The binder, a nanobody, covers a surface of the ComF family protein from Marinobacterium where proline-rich loops run beside charged helix and strand residues.

Target: MIKTKVNLRSLFNQPCFLCRSEPPNSSGLCEECHADLPWLISYCPCCAEPRSAEVPLDQPCGRCQTNPPRFDRVIAAFGYAFPLRQMIHGIKYQRRPALIGGLAATLAGLIEERCDPLPELILPVPMHPWHETLRGFNQAALLAEELGKRLGIPVNHRVLRKLHRTRHQANLDRSTRATNLRGSFRVHGELPDRIAIVDDILTTGATANELARCAKRAGAKEVDIWVLARTPSN

Starting nanobody: QVQLQESGGGLVQAGGSLRLSCAASGNTSSIDWPGWYRQAPGKEREFVAGIKSRSTYYADSVKGRFTISRDNAKNTVYLQMNSLKPEDTAVYYCAARTIAEDDLYWGQGTQVTVSS

The predicted pose of the binder on its target:
């Protein structure tokens, strides 16, 4: 009987995850594919909004100037573009959480360069339990664990909780105009002074903003947001 | 619930310096954005400087000349303005937000006039 099962570890570990033809480095990608990732080079120092290289790096974007967010800064490695978008999709929907390791290594390197001192605690953005059951994991939790291991920072999966909201609650939140997400999250107990909240993608920042508000009510003084990718503004 | 009082404005010759202060009182537990804004006649209010945790931010027009700082024990934020120019003439407002509030609180403003 000819063995039809290829050694998937050997095939997966030998070739670059993207091009599948070159040996990978520590990130799981070959040097060319790693260099071709959509690196975030010019961005708002507060919310990581991508911008042209002509804008000074230390100037906050107009949105952060007029309506400062509750989080203290965003660290993002990439813009949300090809091929990173496809990698994140593979993690979420094709049940390929092993892709997180290389991306986490890259983000951890940026964090070490930019954070001094490091945060005392890492908190993944909570996923609704129903979505976690269907997918079988929380990708933010996996990313947080990898970052915690690499940076030597404890991770807590229980402190931030996503709450169910009734239809009546959702209508009241819209009518108050405070935030569409007010009441969606709870912090159990008190937090140390410096924390990081981890997700895979930052889009509008609304979730990050509400979680940062909740964290500060619970005692945090500095709240970093750490993500793989930042969506460009439309 | 929070009251802000600016002080330190006045008339100064170009090249001179002023130090603005903003004292916060009332329910001041956990102010999470202290910042300075200014409004020149006929213009919209614009950002000048802000503090976010350990980071300071400056509008491009004041960078290198202005320094924002705070004294948490006094609930006071300062704006040290050096090398002042006539275009810095404006009413200067401090702004703050507590953790509980969505909107910025504003002071009454203090006039800064830079003569040539």
């Amino acid at each position: 009987m000819i063995k039809t099962k290829v050694n998937l570890r050997s095939l997966f570990n030998q070739p670059c995850f993207l091009c599948r033809s070159e040996p990978p480095n520590s990130s799981g990608l070959c040097e060319e594919c790693h260099a071709d990732l959509p690196w975030l080079i010019s961005y708002c120092p507060c919310c990581a909004e991508p911008r042209s290289a002509e804008v000074p790096l230390d100037q906050p974007c107009g949105r952060c100037q007029t309506n400062p967010p509750r989080f203290d800064r965003v660290i993002a490695a990439f813009g949300y573009a090809f091929p990173l978008r496809q990698m994140i999709h593979g993690i979420k929907y094709q049940r390929r959480p092993a892709l997180i390791g290389g991306l986490a290594a890259t983000l951890a390197g940026l964090i070490e360069e930019r954070c001094d001192p490091l945060p005392e605690l890492i908190l993944p953005v909570p996923m609704h339990p129903w979505h976690e059951t269907l997918r079988g994991f929380n990708q933010a939790a996996l990313l947080a664990e990898e970052l915690g291991k690499r940076l030597g920072i404890p991770v807590n999966h229980r402190v931030l909780r996503k709450l169910h909201r009734t239809r009546h609650q959702a209508n009241l939140d819209r009518s108050t105009r405070a935030t569409n997400l007010r009441g969606s999250f709870r912090v159990h107990g008190e937090l140390p002074d410096r924390i990081a909240i981890v997700d895979d993608i930052l889009t509008t920042g609304a979730t990050a903003n509400e979680l940062a508000r909740c964290a500060k009510r619970a005692g945090a003084k500095e709240v970093d947001i750490w993500v793989l990718a930042r969506t460009p503004s439309n | 619930q929070v009251q802000l009082q600016e002080s330190g404005g006045g008339l100064v010759q170009a090249g001179g310096s002023l130090r603005l202060s903003c004292a916060a009182s009332g329910n001041t537990s956990s102010i999470d954005w202290p910042g300075w804004y200014r409004q020149a006649p006929g213009k919209e209010r614009e950002f000048v400087a802000g503090i976010k945790s350990r980071s300071t931010y400056y509008a491009d027009s004041v960078k290198g000349r202005f320094t924002i700082s705070r004294d948490n024990a006094k609930n006071t934020v300062y704006l040290q303005m050096n090398s002042l120019k006539p275009e810095d003439t404006a009413v200067y407002y401090c702004a703050a937000r507590t953790i509980a509030e969505d909107d910025l609180y504003w002071g009454q403003g203090t006039q800064v006039t830079v003569s040539s």

Numbering is sequential along each chain rather than by an antibody scheme. All structures and binding changes here are computed, not measured. Every change is in the nanobody and is judged against the parent sequence, the best design so far.

## Mutant 1

Problem: In CDR1, D32 forms a salt bridge with target R70. In CDR3, R97 hydrogen-bonds to the target backbone at P68 and P69. What does D32F/R97K do?

Solution: The pair is predicted to be neutral and is not kept. F32 lies against target P68, P69 and R70, while K97 bonds to N67 and the P68 backbone. The new contacts may just offset those lost.

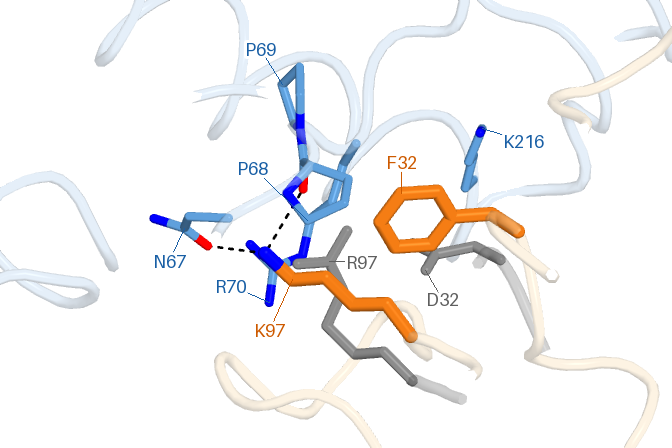
D32F/R97K near target N67, P68, P69 and R70, with old side chains gray, new ones orange and target residues blue. Dashes in these pictures mark polar contacts in a single prediction; the text counts only contacts that most of the models share.

## Mutant 2

Problem: A100, in CDR3, only grazes target R217. How does R97K/A100D fare?

Solution: It is predicted to bind better and becomes the parent sequence. D100 forms salt bridges with target R213 and R217, and its backbone bonds to R182. An acid among arginines is the likely benefit, though A100D is not tested alone.

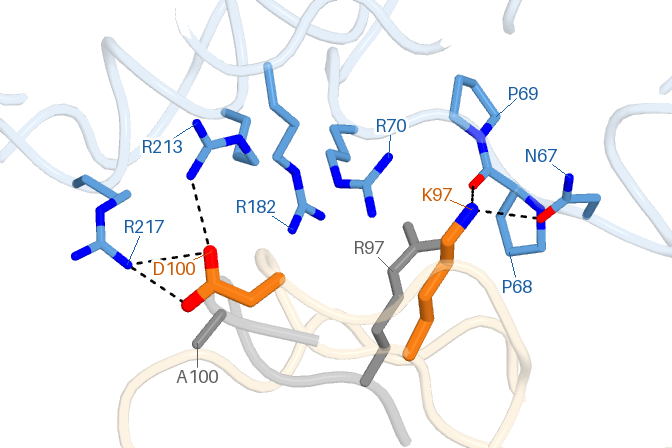
R97K/A100D near target N67, P68, R182, R213 and R217.

## Mutant 3

Problem: Y57, in CDR2, rests on target P45 and P60, and D100 pairs with two target arginines. What follows from Y57W/D100Q?

Solution: The changes are predicted to be deleterious and are dropped. W57 adds contact with target C46, but uncharged Q100 only brushes R70 and R182. Losing the salt bridges probably outweighs any extra packing.

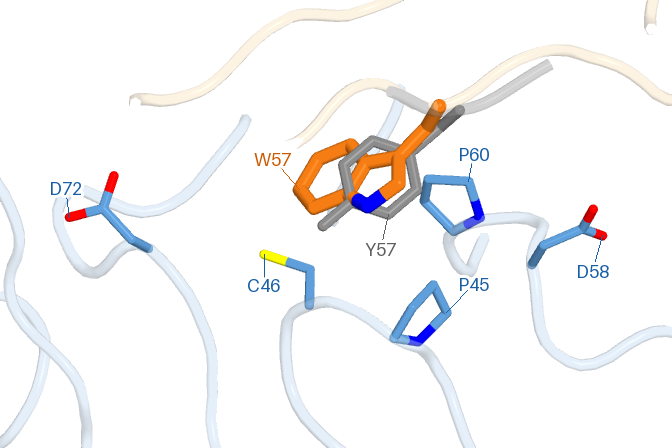
Y57W near target P45, C46 and P60.

## Mutant 4

Problem: S53, in CDR2, touches target D72 and hydrogen-bonds to E222. L104, in CDR3, sits against target P68. What about S53T/L104F?

Solution: This mutant is predicted to bind better, and both changes carry forward. T53 bonds to the backbone of target K221 and still touches E222, while F104 covers T66 as well as P68. The broader ring may suit this loop, but either change could be responsible.

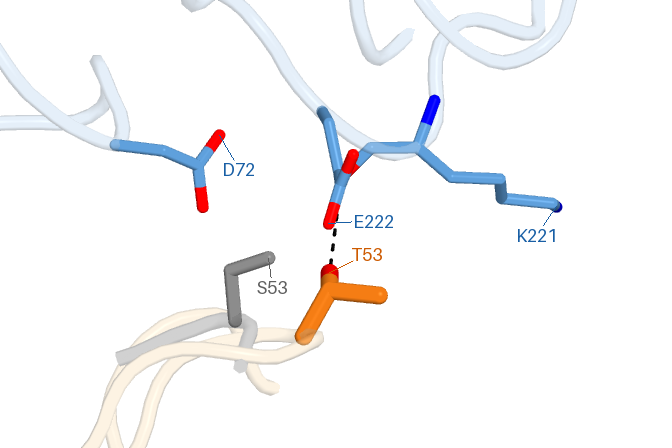
S53T near target D72, K221 and E222.

## Mutant 5

Problem: D32 now pairs with target K216, and S55, in CDR2, has no steady partner. What is the effect of D32F/S55N?

Solution: The prediction is neutral, so the parent sequence stands. F32 again lies on target P68, P69 and R70, while N55 merely skims D72, R73 and E222. Trading a salt bridge for packing appears to come out even.

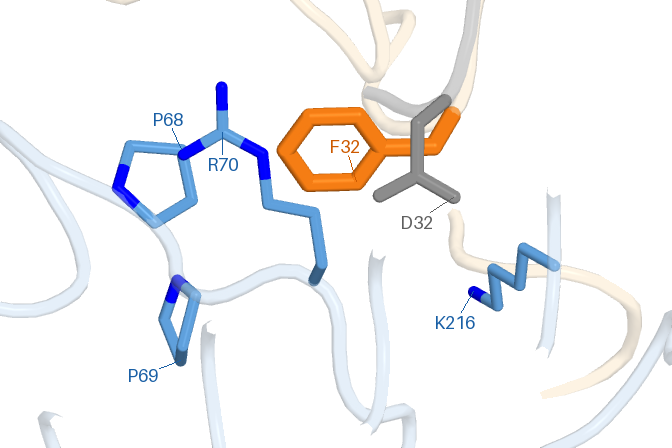
D32F near target P68, P69, R70 and K216.

## Mutant 6

Problem: In CDR2, R54 touches target P117 and forms a salt bridge with E222. Y57 rests on target P45, C46 and P60 and bonds to the D72 backbone. How does R54Y/Y57R compare?

Solution: It is predicted to bind far worse and is discarded. No reliable binding arrangement emerges, so the new contacts are unknown. Removing both a charge pair and a ring suited to prolines could explain this.

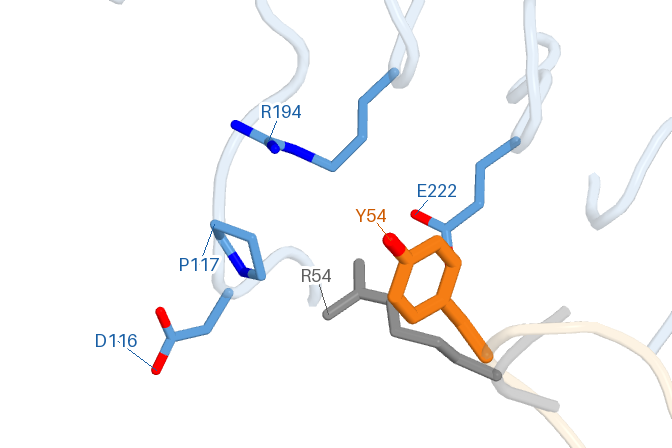
R54Y, laid onto the parent sequence's pose, near target D116, P117, R194 and E222.

## Mutant 7

Problem: K97 bonds to target N67 and P68, and the backbone of E101, also in CDR3, bonds to target R70. What does K97G/E101S do?

Solution: The pair is predicted to be strongly deleterious and is set aside. Its placement on the target is uncertain. Glycine cannot make lysine's side-chain bonds and may loosen CDR3, while serine removes a negative charge near target arginines.

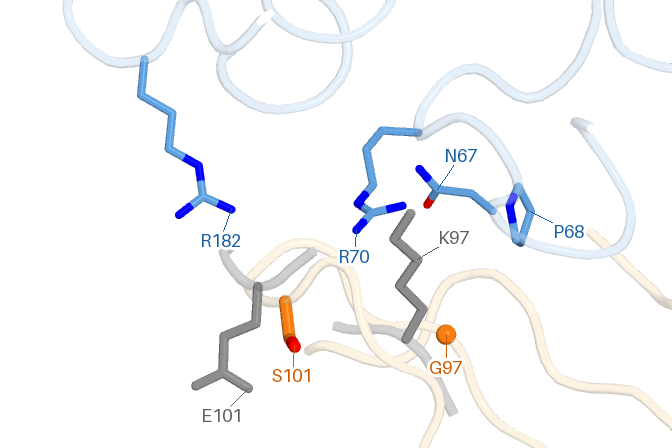
K97G/E101S near target N67, P68, R70 and R182.

## Mutant 8

Problem: P34, in CDR1, has no lasting target contact. K52, in CDR2, bonds to the backbone of target P69, touches D72 and lies near the positive K216. What comes of P34T/K52Q?

Solution: The changes are predicted to be beneficial and join the parent sequence. Q52 bonds to the target backbone at both P69 and F71. A neutral amide plausibly serves this loop without repelling K216. T34 still makes no steady contact, but could act through the shape of CDR1.

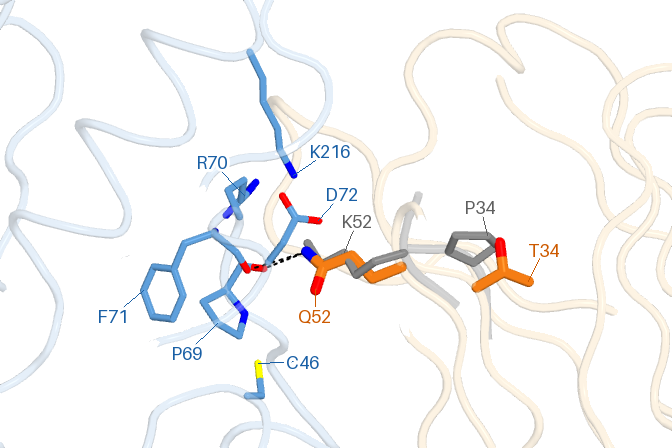
P34T/K52Q near target P69, F71, D72 and K216.

## Mutant 9

Problem: Y57 lies on target P45, C46 and P60, while A59, in CDR2, hardly reaches target Q59. How does Y57D/A59D fare?

Solution: Predicted binding is far worse, and the mutant is dropped. The model cannot place it with confidence. Aspartate offers the prolines little surface, and two added acids may repel target D58 and D72.

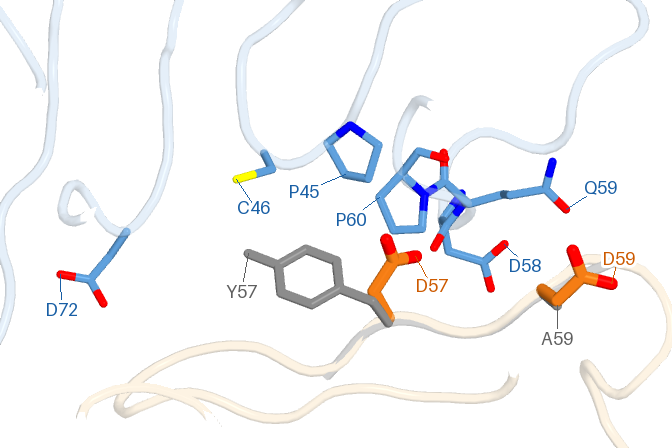
Y57D/A59D, laid onto the parent sequence's pose, near target P45, D58, Q59, P60 and D72.

## Mutant 10

Problem: T53 hydrogen-bonds to target D72 and the K221 backbone, and Y57 bonds to the D72 backbone from its place against the prolines. What about T53I/Y57R?

Solution: This pair is predicted to be strongly deleterious and is not kept. Again the complex is too uncertain to read. Isoleucine lacks threonine's bonding hydroxyl, and arginine may fit the nonpolar patch poorly, as mutant 6 also suggests.

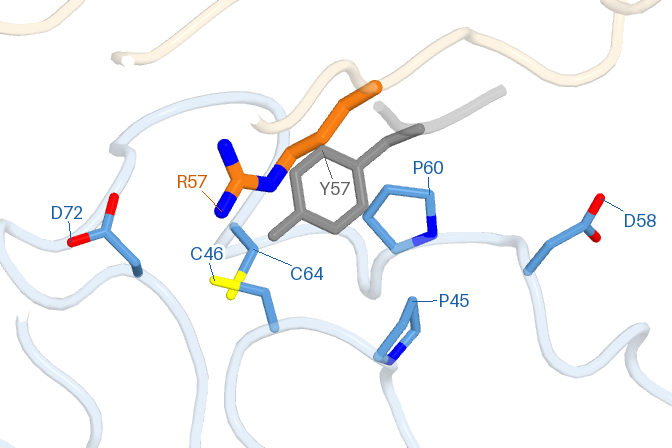
Y57R near target P45, C46, P60 and D72.

## Mutant 11

Problem: W33, in CDR1, and K97 both lie against target P68, and K97 also bonds to N67. What does W33F/K97R do?

Solution: It is predicted to bind far worse, leaving the parent sequence unchanged. F33 still meets target P68, but with a smaller ring. R97 loses the N67 bond and presses against the like-charged R70, and nanobody D32 switches from K216 to R70. Any of these shifts could contribute.

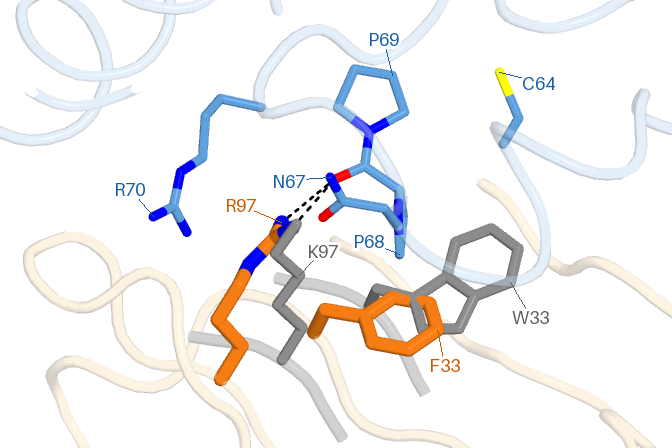
W33F/K97R near target N67, P68, P69 and R70.

## Mutant 12

Problem: D32 pairs with target K216 but sits near the acidic D72, whose backbone bonds to Y57. What is the effect of D32E/Y57F?

Solution: The changes are predicted to be strongly deleterious and are discarded. E32 keeps the salt bridge and F57 keeps the packing, but the bond to target D72 disappears with the hydroxyl. Nanobody R54 and Y58 also lose hydrogen bonds to the target. The hydroxyl may help position CDR2, though D32E could share the blame.

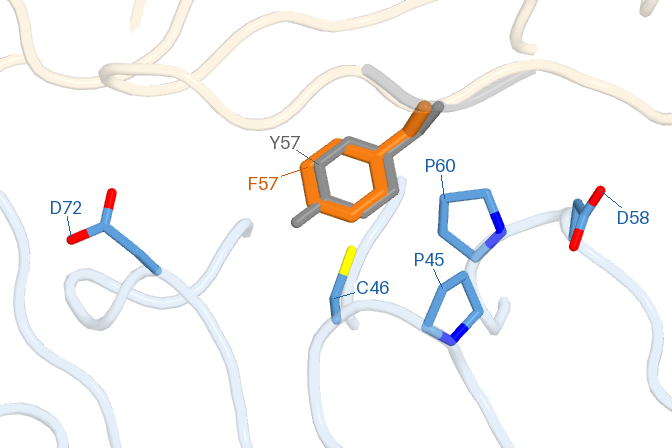
Y57F near target P45, C46, P60 and D72.

## Mutant 13

Problem: W33 covers target P68, while D100 pairs with target R217 and bonds to R182 through its backbone. How does W33Y/D100I compare?

Solution: It is predicted to bind far worse and is set aside, with no dependable structure to inspect. Isoleucine cannot balance the arginines' charge, and tyrosine may cover P68 less well than tryptophan.

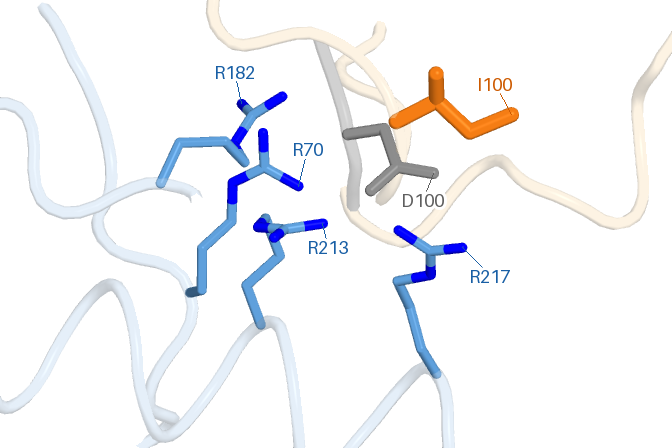
D100I near target R70, R182, R213 and R217.

## Mutant 14

Problem: D32 still lies between target K216 and D72, and S55 skims D72 and R73. What does D32F/S55N do now that the parent sequence carries T34 and Q52?

Solution: Here the pair is predicted to be beneficial and is kept. F32 lies on target P68, P69 and R70, and N55 now bonds to the D72 backbone. That bond, and the removal of an acid near D72, may explain the difference from mutant 5. A change's value can depend on its neighbors.

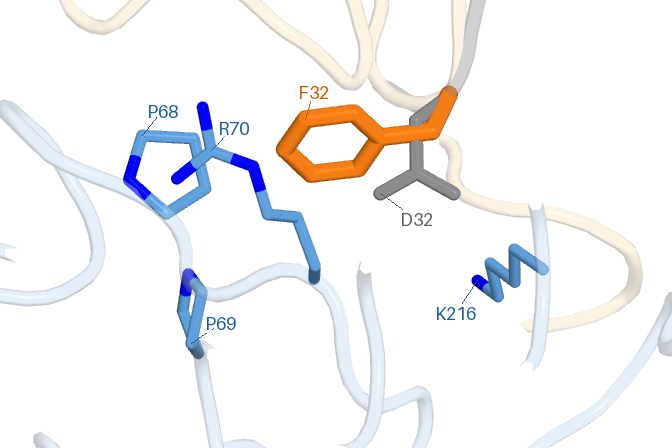
D32F near target P68, P69, R70 and K216.

## What the target favors

The best design overall carries D32F/P34T/K52Q/S53T/S55N/R97K/A100D/L104F. It is predicted to bind far better than the starting nanobody, with a confidently modelled interface.

Final nanobody: QVQLQESGGGLVQAGGSLRLSCAASGNTSSIFWTGWYRQAPGKEREFVAGIQTRNTYYADSVKGRFTISRDNAKNTVYLQMNSLKPEDTAVYYCAAKTIDEDDFYWGQGTQVTVSS

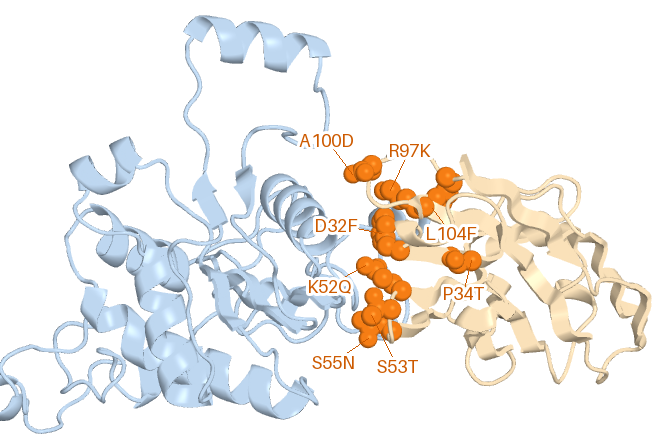
The whole final complex, with the target pale blue, the nanobody pale orange and side chains that differ from the start as orange spheres.

Because the changes come in pairs, preferences at single positions are inferences. The predictions favor aromatic rings against the target's prolines: nanobody F32, W33 and F104 around P68, and F47 and Y57 at P60. They favor neutral hydrogen-bonding side chains at nanobody positions 52, 53, 55 and 57, facing target P69 to D72, and lysine at 97 to reach N67.

Complementary charges complete the modelled interface. Nanobody D100 meets target R213 and R217, D102 meets R70, R54 meets E222, and K63 meets D58. The predictions argue against removing the acid at nanobody position 100, shrinking W33, replacing K97, or giving up either the ring or the hydroxyl of Y57.